The target is a proteasome alpha-type subunit from Rhabditida.

Target sequence: MERYDRAITIFSPDGHLFQVEYAQEAVKKGSTAVGVRGKNCVVIGVEKKSIPTLQDDRTIRKIHSIDEHVMLAFAGLSADARVLVDRARIECQSYKLTLEDPVTVGYIARYIANTKQRFTQSPGRRPFGISMLIGGFDFDGTPRLFKTEPSGAYYEYSANSTGRGEKPVREYLEEHYNDETTADEASVLKLVVKALSQVVQSGAQNIEIAGHTVDYRILPTEEVEELIKIVDAERIEAEGEEAAKKAAGSK

Starting minibinder: MQRFLVTDPESGESIIVEMNVDLDLIPGPNLLPYDDEQDRFLVVEEDPDGDVVYFVVIDEELYPALPLP

Predicted starting complex, target first:
Amino acid sequence: MERYDRAITIFSPDGHLFQVEYAQEAVKKGSTAVGVRGKNCVVIGVEKKSIPTLQDDRTIRKIHSIDEHVMLAFAGLSADARVLVDRARIECQSYKLTLEDPVTVGYIARYIANTKQRFTQSPGRRPFGISMLIGGFDFDGTPRLFKTEPSGAYYEYSANSTGRGEKPVREYLEEHYNDETTADEASVLKLVVKALSQVVQSGAQNIEIAGHTVDYRILPTEEVEELIKIVDAERIEAEGEEAAKKAAGSK
Amino acid sequence: MQRFLVTDPESGESIIVEMNVDLDLIPGPNLLPYDDEQDRFLVVEEDPDGDVVYFVVIDEELYPALPLP
Repeated sequence: MERYDRAITIFSPDGHLFQVEYAQEAVKKGSTAVGVRGKNCVVIGVEKKSIPTLQDDRTIRKIHSIDEHVMLAFAGLSADARVLVDRARIECQSYKLTLEDPVTVGYIARYIANTKQRFTQSPGRRPFGISMLIGGFDFDGTPRLFKTEPSGAYYEYSANSTGRGEKPVREYLEEHYNDETTADEASVLKLVVKALSQVVQSGAQNIEIAGHTVDYRILPTEEVEELIKIVDAERIEAEGEEAAKKAAGSK
Repeated sequence: MQRFLVTDPESGESIIVEMNVDLDLIPGPNLLPYDDEQDRFLVVEEDPDGDVVYFVVIDEELYPALPLP
């Protein structure tokens, strides 16, 4: 391998945002998160990691509430996420005091994205190494889901993912997102678990799920365990039906 | 290869981590260097006294890191 024995270049004479590219790599190495917007709900699921190195026995919350009606998850550098969550919470309260209404989901998603963009464009600042899924309800009852990138780009989605498992999870969502799988919260919860199971080992200790229909809540471990059992049972039955069809067709 | 003594501030435990980075080539704080061979990020910040401080990223978390000779 032709390897230069030098530090990774941080600024280039070419004037490019190598730091933004590095921030995007930090996102690609982060724990997987998924968000799905259903007809009357939003569900966010995340991969939990138990690290036997420096960080064992710690409970790391990966899903945050930034207002009563808005939740988010992230992939990338946790310290950077905490900075943006704190800023977003302050903005939500300031907006409510000034305008006497809560923020829309799109408003706070844009606020976060604009903050990220300023940090990519300011000398002496580095980009945030995080991607965020931001979900919740506007005051008219409309469920919304947004994704923000380290560059400051943001878009609305029906479903998306981020982190190290982004691609397999997104491909699963593209294949399985439809009116039946997103008709109600129970269906969306199953879709989220199935999507995460593409890259995360089964078990309530490995995932965290938050849902929003009336109020935001993080599902207790017992409910996640039961949801996983339902998903596993459906998968086993579907595999048996396919095998029976294949055997009947070969006759 | 630059070695770092990486310490968990809560437990006090430490490990040694290596990175393909030359600290003399880092122009200042507020940077996110990436070592694509070791697949490892360094975060370079400035403490309140203006001194450069380092953190190594392990599983999305930043840990204080002291460079070793």

Every structure and outcome described here is a computational prediction rather than a measurement.

## Variant 1

Q: What does E37Q do in a loop of the binder?

A: It ranks about level with the start, which remains the working design. Neither glutamate nor glutamine keeps a steady contact with the target, so this charge seems to matter little.

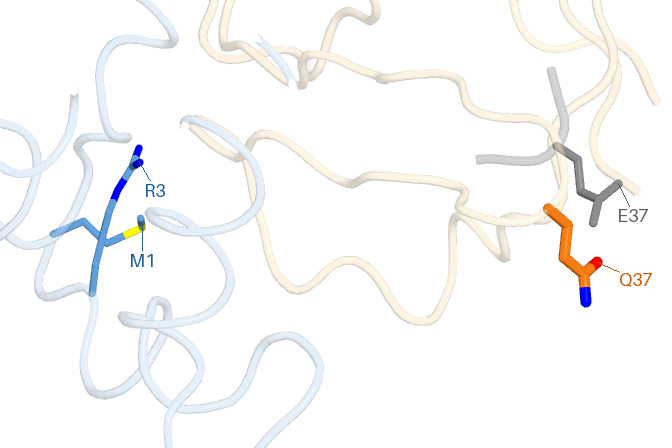
E37Q is shown with target M1 and R3, with the old side chain gray, the new one orange and target residues blue. Only one of the repeated predictions is pictured each time, with dashes for its possible hydrogen bonds; the discussion ignores those that don't recur across predictions.

## Variant 2

Q: How does E10N+N30Y+D39T fare?

A: It ranks worse and is dropped. Originally, binder E10 and D39 form salt bridges with target R58 and K29, while binder N30 hydrogen-bonds to the backbone of target G124. The variant cannot be placed reliably. Lost charge pairs or the bulky tyrosine could be responsible.

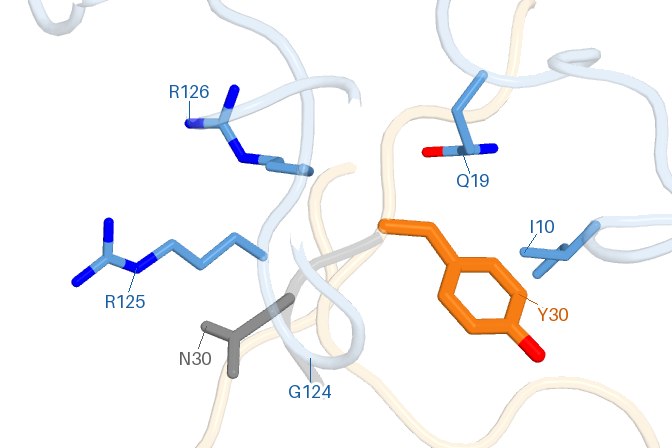
N30Y is overlaid on the earlier pose, near target Q19, G124 and R125.

## Variant 3

Q: What comes of D59W+E60Q+Y63S?

A: It underperforms badly in silico and is set aside. In the working design, binder D59 and E60 pair with target K49 and K62, and binder Y63 lies against target L54 and hydrogen-bonds to Q55. Removing both charges and the tyrosine ring leaves no dependable pose, though each replacement's share is unknown.

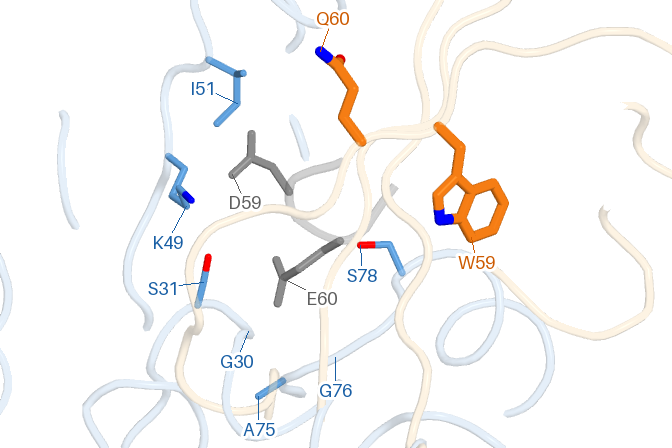
E60Q and D59W are overlaid on the earlier pose, with target S31, K49, I51 and S78.

## Variant 4

Q: Does E60D alone make a difference?

A: It is expected to hurt, so glutamate stays. Besides its salt bridge to target K62, binder E60 nestles against target G30 and G76 and hydrogen-bonds to the backbone and side chain of S31. Aspartate keeps the charge but is one carbon shorter, and its pose is uncertain, suggesting that reach matters.

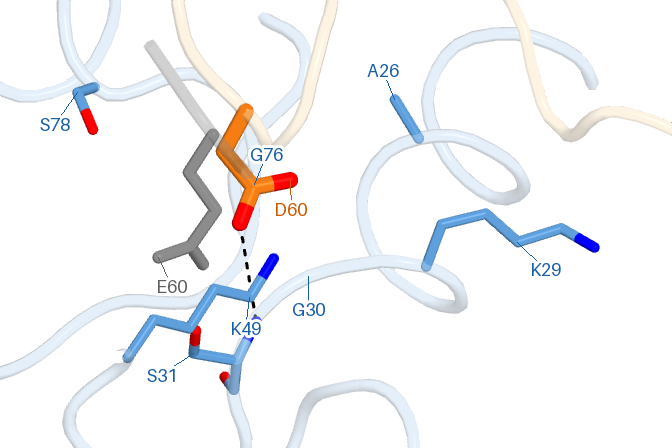
E60D appears among target G30, S31, G76 and S78.

## Variant 5

Q: What about P33V, in the binder's third strand?

A: It outperforms the start in silico and becomes the working design. Proline rests on target I10, whereas valine only grazes target I8 and Y22. Binder Y34 gains contact with target K29, while binder I26 loses target I10. These contacts do not clearly explain the gain. Valine may simply suit a strand better, as it restores the backbone NH that proline lacks.

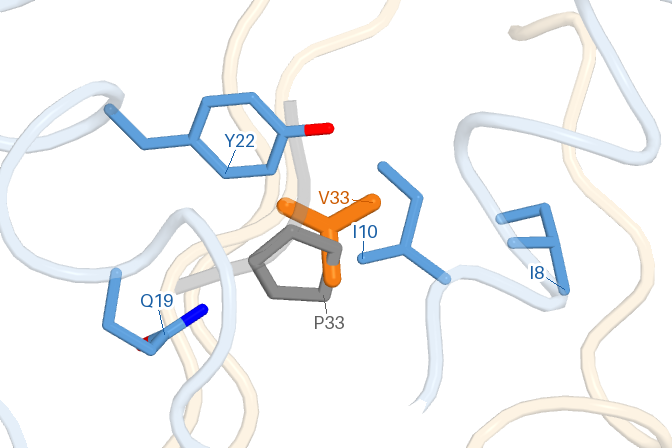
P33V is shown with target I8, I10, Q19 and Y22.

## Variant 6

Q: How does the binder respond to E60Y?

A: It ranks far worse, and the replacement is rejected. No trustworthy pose emerges. Tyrosine cannot reproduce glutamate's salt bridge to target K62, and its ring is probably too large for the polar site around target G30, S31 and G76.

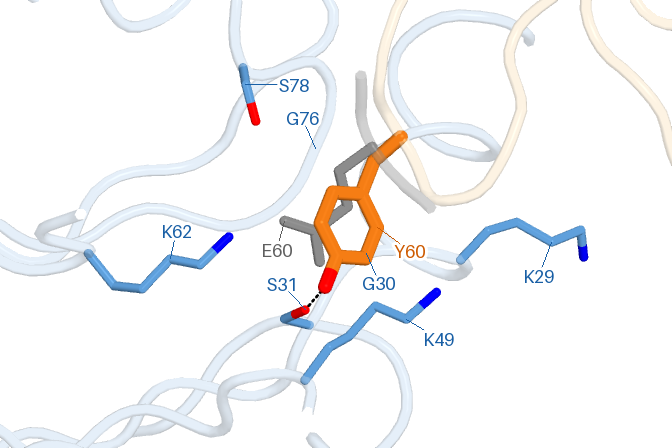
E60Y appears with target G30, S31, K62 and G76.

## Variant 7

Q: What is the effect of Y34I+E45Y+D59K?

A: The combination is expected to hurt greatly and is not kept. Beforehand, binder Y34 lies against target Y22, E25 and K29, binder E45 pairs with target R126, and binder D59 only brushes target K49 and nearby residues. The variant has no reliable placement. A lost ring, a lost salt bridge and a lysine near target K49 could each contribute.

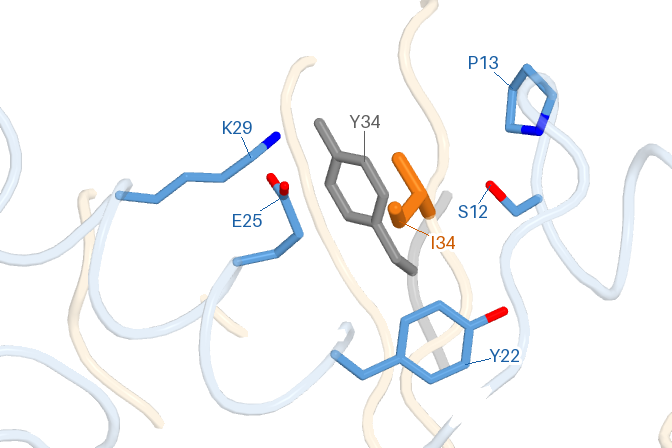
Y34I is shown beside target Y22, E25 and K29.

## Variant 8

Q: What happens with F41N, in the binder's fourth strand?

A: The ranking hardly moves, and F41 stays. Phenylalanine sits against E25 and A26 of a target helix. Asparagine keeps the A26 contact and hydrogen-bonds to the backbone of target Y22, which may offset the lost packing.

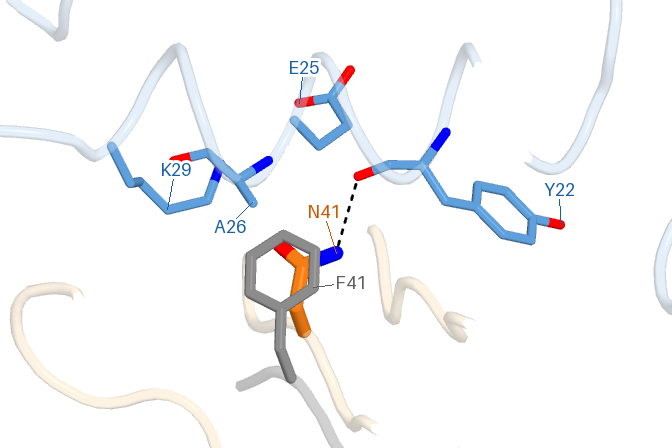
F41N appears with target Y22, E25, A26 and K29.

## Variant 9

Q: Does V57A, in the binder's fifth strand, change the ranking?

A: Not appreciably, so valine is retained. Valine rests against target L77, which alanine scarcely reaches, and binder L62 loses its contact there too. This hydrophobic packing appears to contribute little.

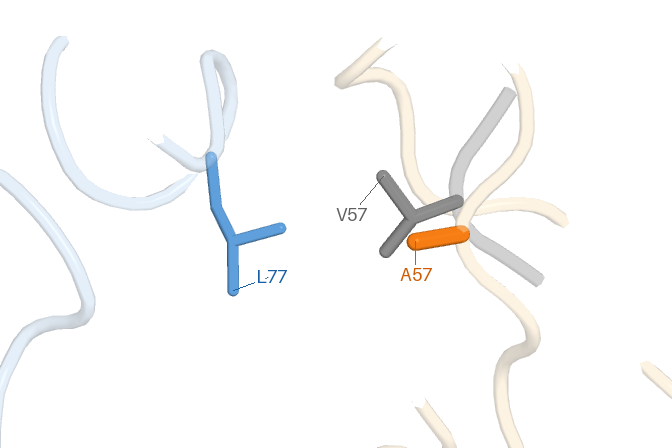
V57A is shown next to target L77.

## Variant 10

Q: What does the charge reversal E13K do in the binder's second strand?

A: It ranks better and joins P33V in the working design. Glutamate only skims target L54, while lysine forms a salt bridge with target D56. Offering that acid an opposite charge plausibly explains the gain, even though binder Y34 loses contact with target K29.

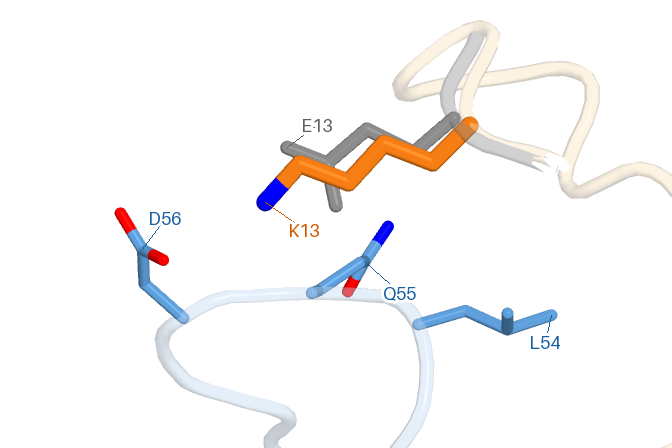
E13K appears with target L54, Q55 and D56.

## Variant 11

Q: Where does E10D+L25E+F41L rank?

A: It roughly ties with the working design and is not adopted. Binder loop positions 10 and 25 have no lasting target contact before or after. Leucine at 41 keeps target A26 but loses E25. The pose shifts, taking binder D8, I15 and Y63 off target L54 and bringing binder L32 against target R126, with little apparent net effect.

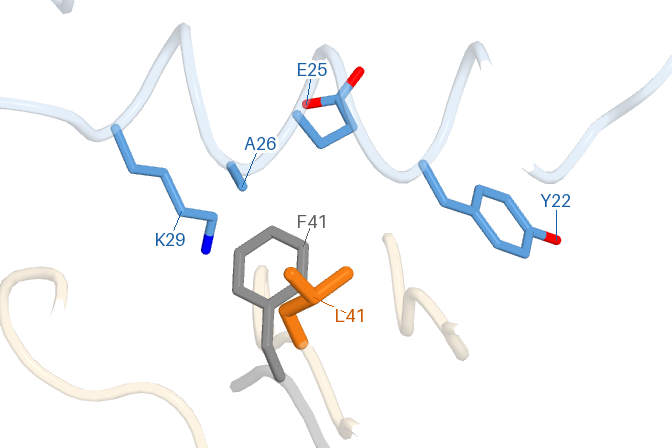
F41L is shown with target Y22, E25, A26 and K29.

## Variant 12

Q: How does E45W, in the binder's fourth strand, compare?

A: It underperforms in silico, so E45 remains. Glutamate forms a salt bridge with target R126, whereas tryptophan finds no stable partner. Losing that pair probably outweighs gains elsewhere, including a salt bridge from binder D59 to target K49.

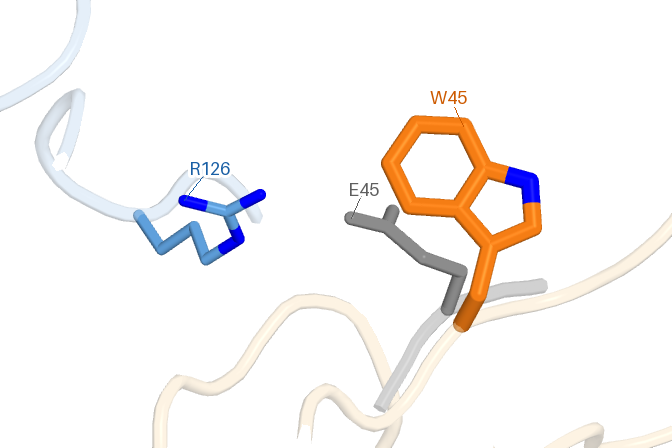
E45W appears beside target R126.

## Variant 13

Q: What follows from I58P, in the binder's fifth strand?

A: The variant ranks far worse and is discarded. Isoleucine makes only glancing contact with target T53 and L54, yet proline leaves the pose unresolved. The likely cause lies in the backbone, since proline could distort the strand leading to binder E60.

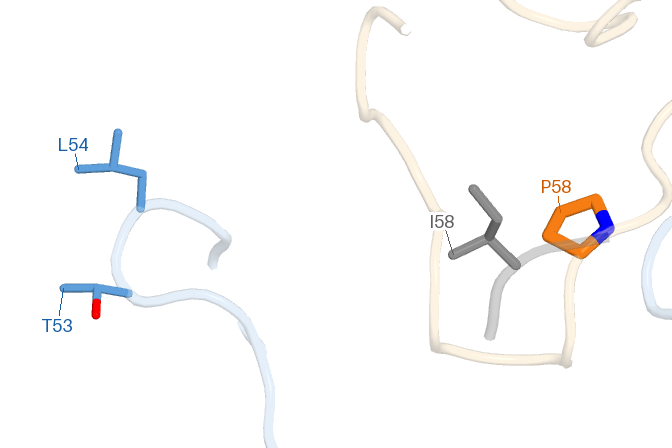
I58P is shown with target T53 and L54.

## Variant 14

Q: What is the outcome of I26L+E37K+L62Q?

A: The set is expected to help, and all three enter the working design. Binder L26 meets target F11, where isoleucine had no steady contact. Binder Q62 keeps leucine's contact with target A79 but gives up L77, which binder L32 now reaches. Position 37 has no regular partner either way. No single replacement can be given the credit.

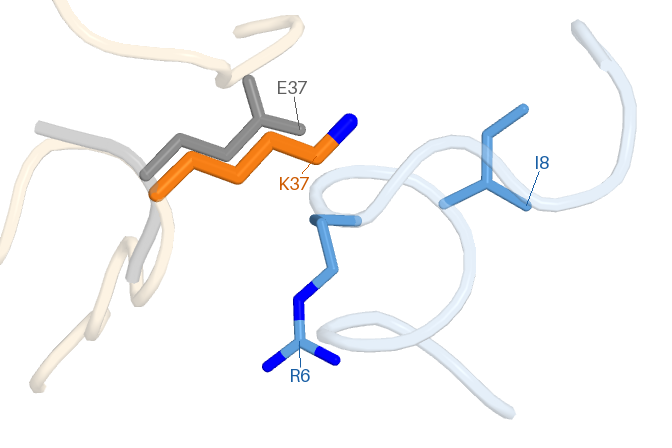
E37K appears with target R6 and I8.

## Variant 15

Q: What does D59Q do in the binder loop that holds E60?

A: It underperforms by a wide margin in silico, and D59 is kept. Aspartate only lightly touches target K49 and I51, so the contacts do not explain why glutamine leaves no credible pose. Aspartate may shape the loop or complement nearby target lysines, which would fit the poor showing of the combinations containing D59W and D59K.

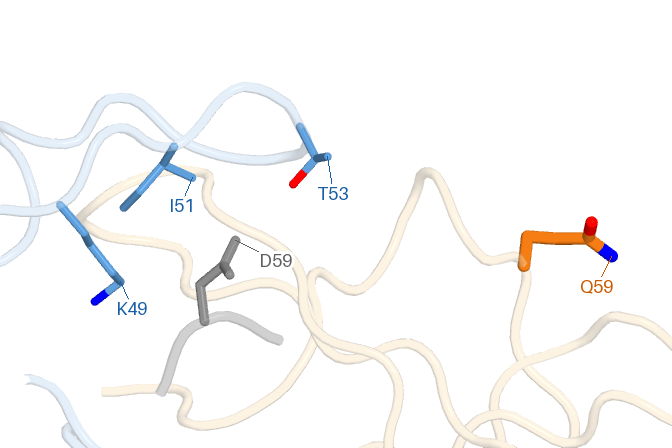
D59Q is overlaid on the earlier pose, near target K49, I51 and T53.

## The final design

The best design carries E13K+I26L+P33V+E37K+L62Q. It ranks far better than the start, and its interface is predicted with confidence.

Final sequence: MQRFLVTDPESGKSIIVEMNVDLDLLPGPNLLVYDDKQDRFLVVEEDPDGDVVYFVVIDEEQYPALPLP

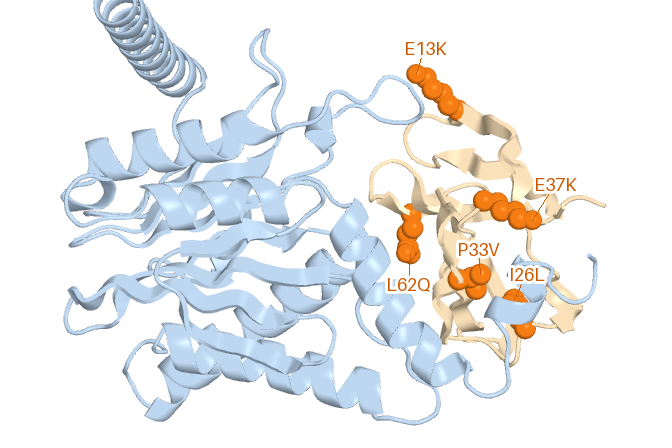
The final complex shows the target in pale blue and the binder in pale orange, with side chains that differ from the start as orange spheres.

## What the predictions favor

The predictions favor an acidic binder loop, with aspartate at 59 and a glutamate at 60 long enough to reach target S31 and K62. They also favor glutamate at 45, opposite target R126, and valine over proline at 33. Lysine is preferred to glutamate at 13, although in the final model it rests on target L54 without the D56 salt bridge.

Hydrophobic and aromatic side chains supply much of the remaining modelled interface: binder L32 and Y34 around target Y22, binder I15 and Y63 on target L54, and binder L26 on target F11. Binder L26, K37 and Q62 are supported only as a group, while positions 41 and 57 tolerate smaller side chains.

The predictions argue against shortening binder E60 or making it aromatic, replacing D59, trading the charge of E45 for a ring, or putting proline in the strand at 58.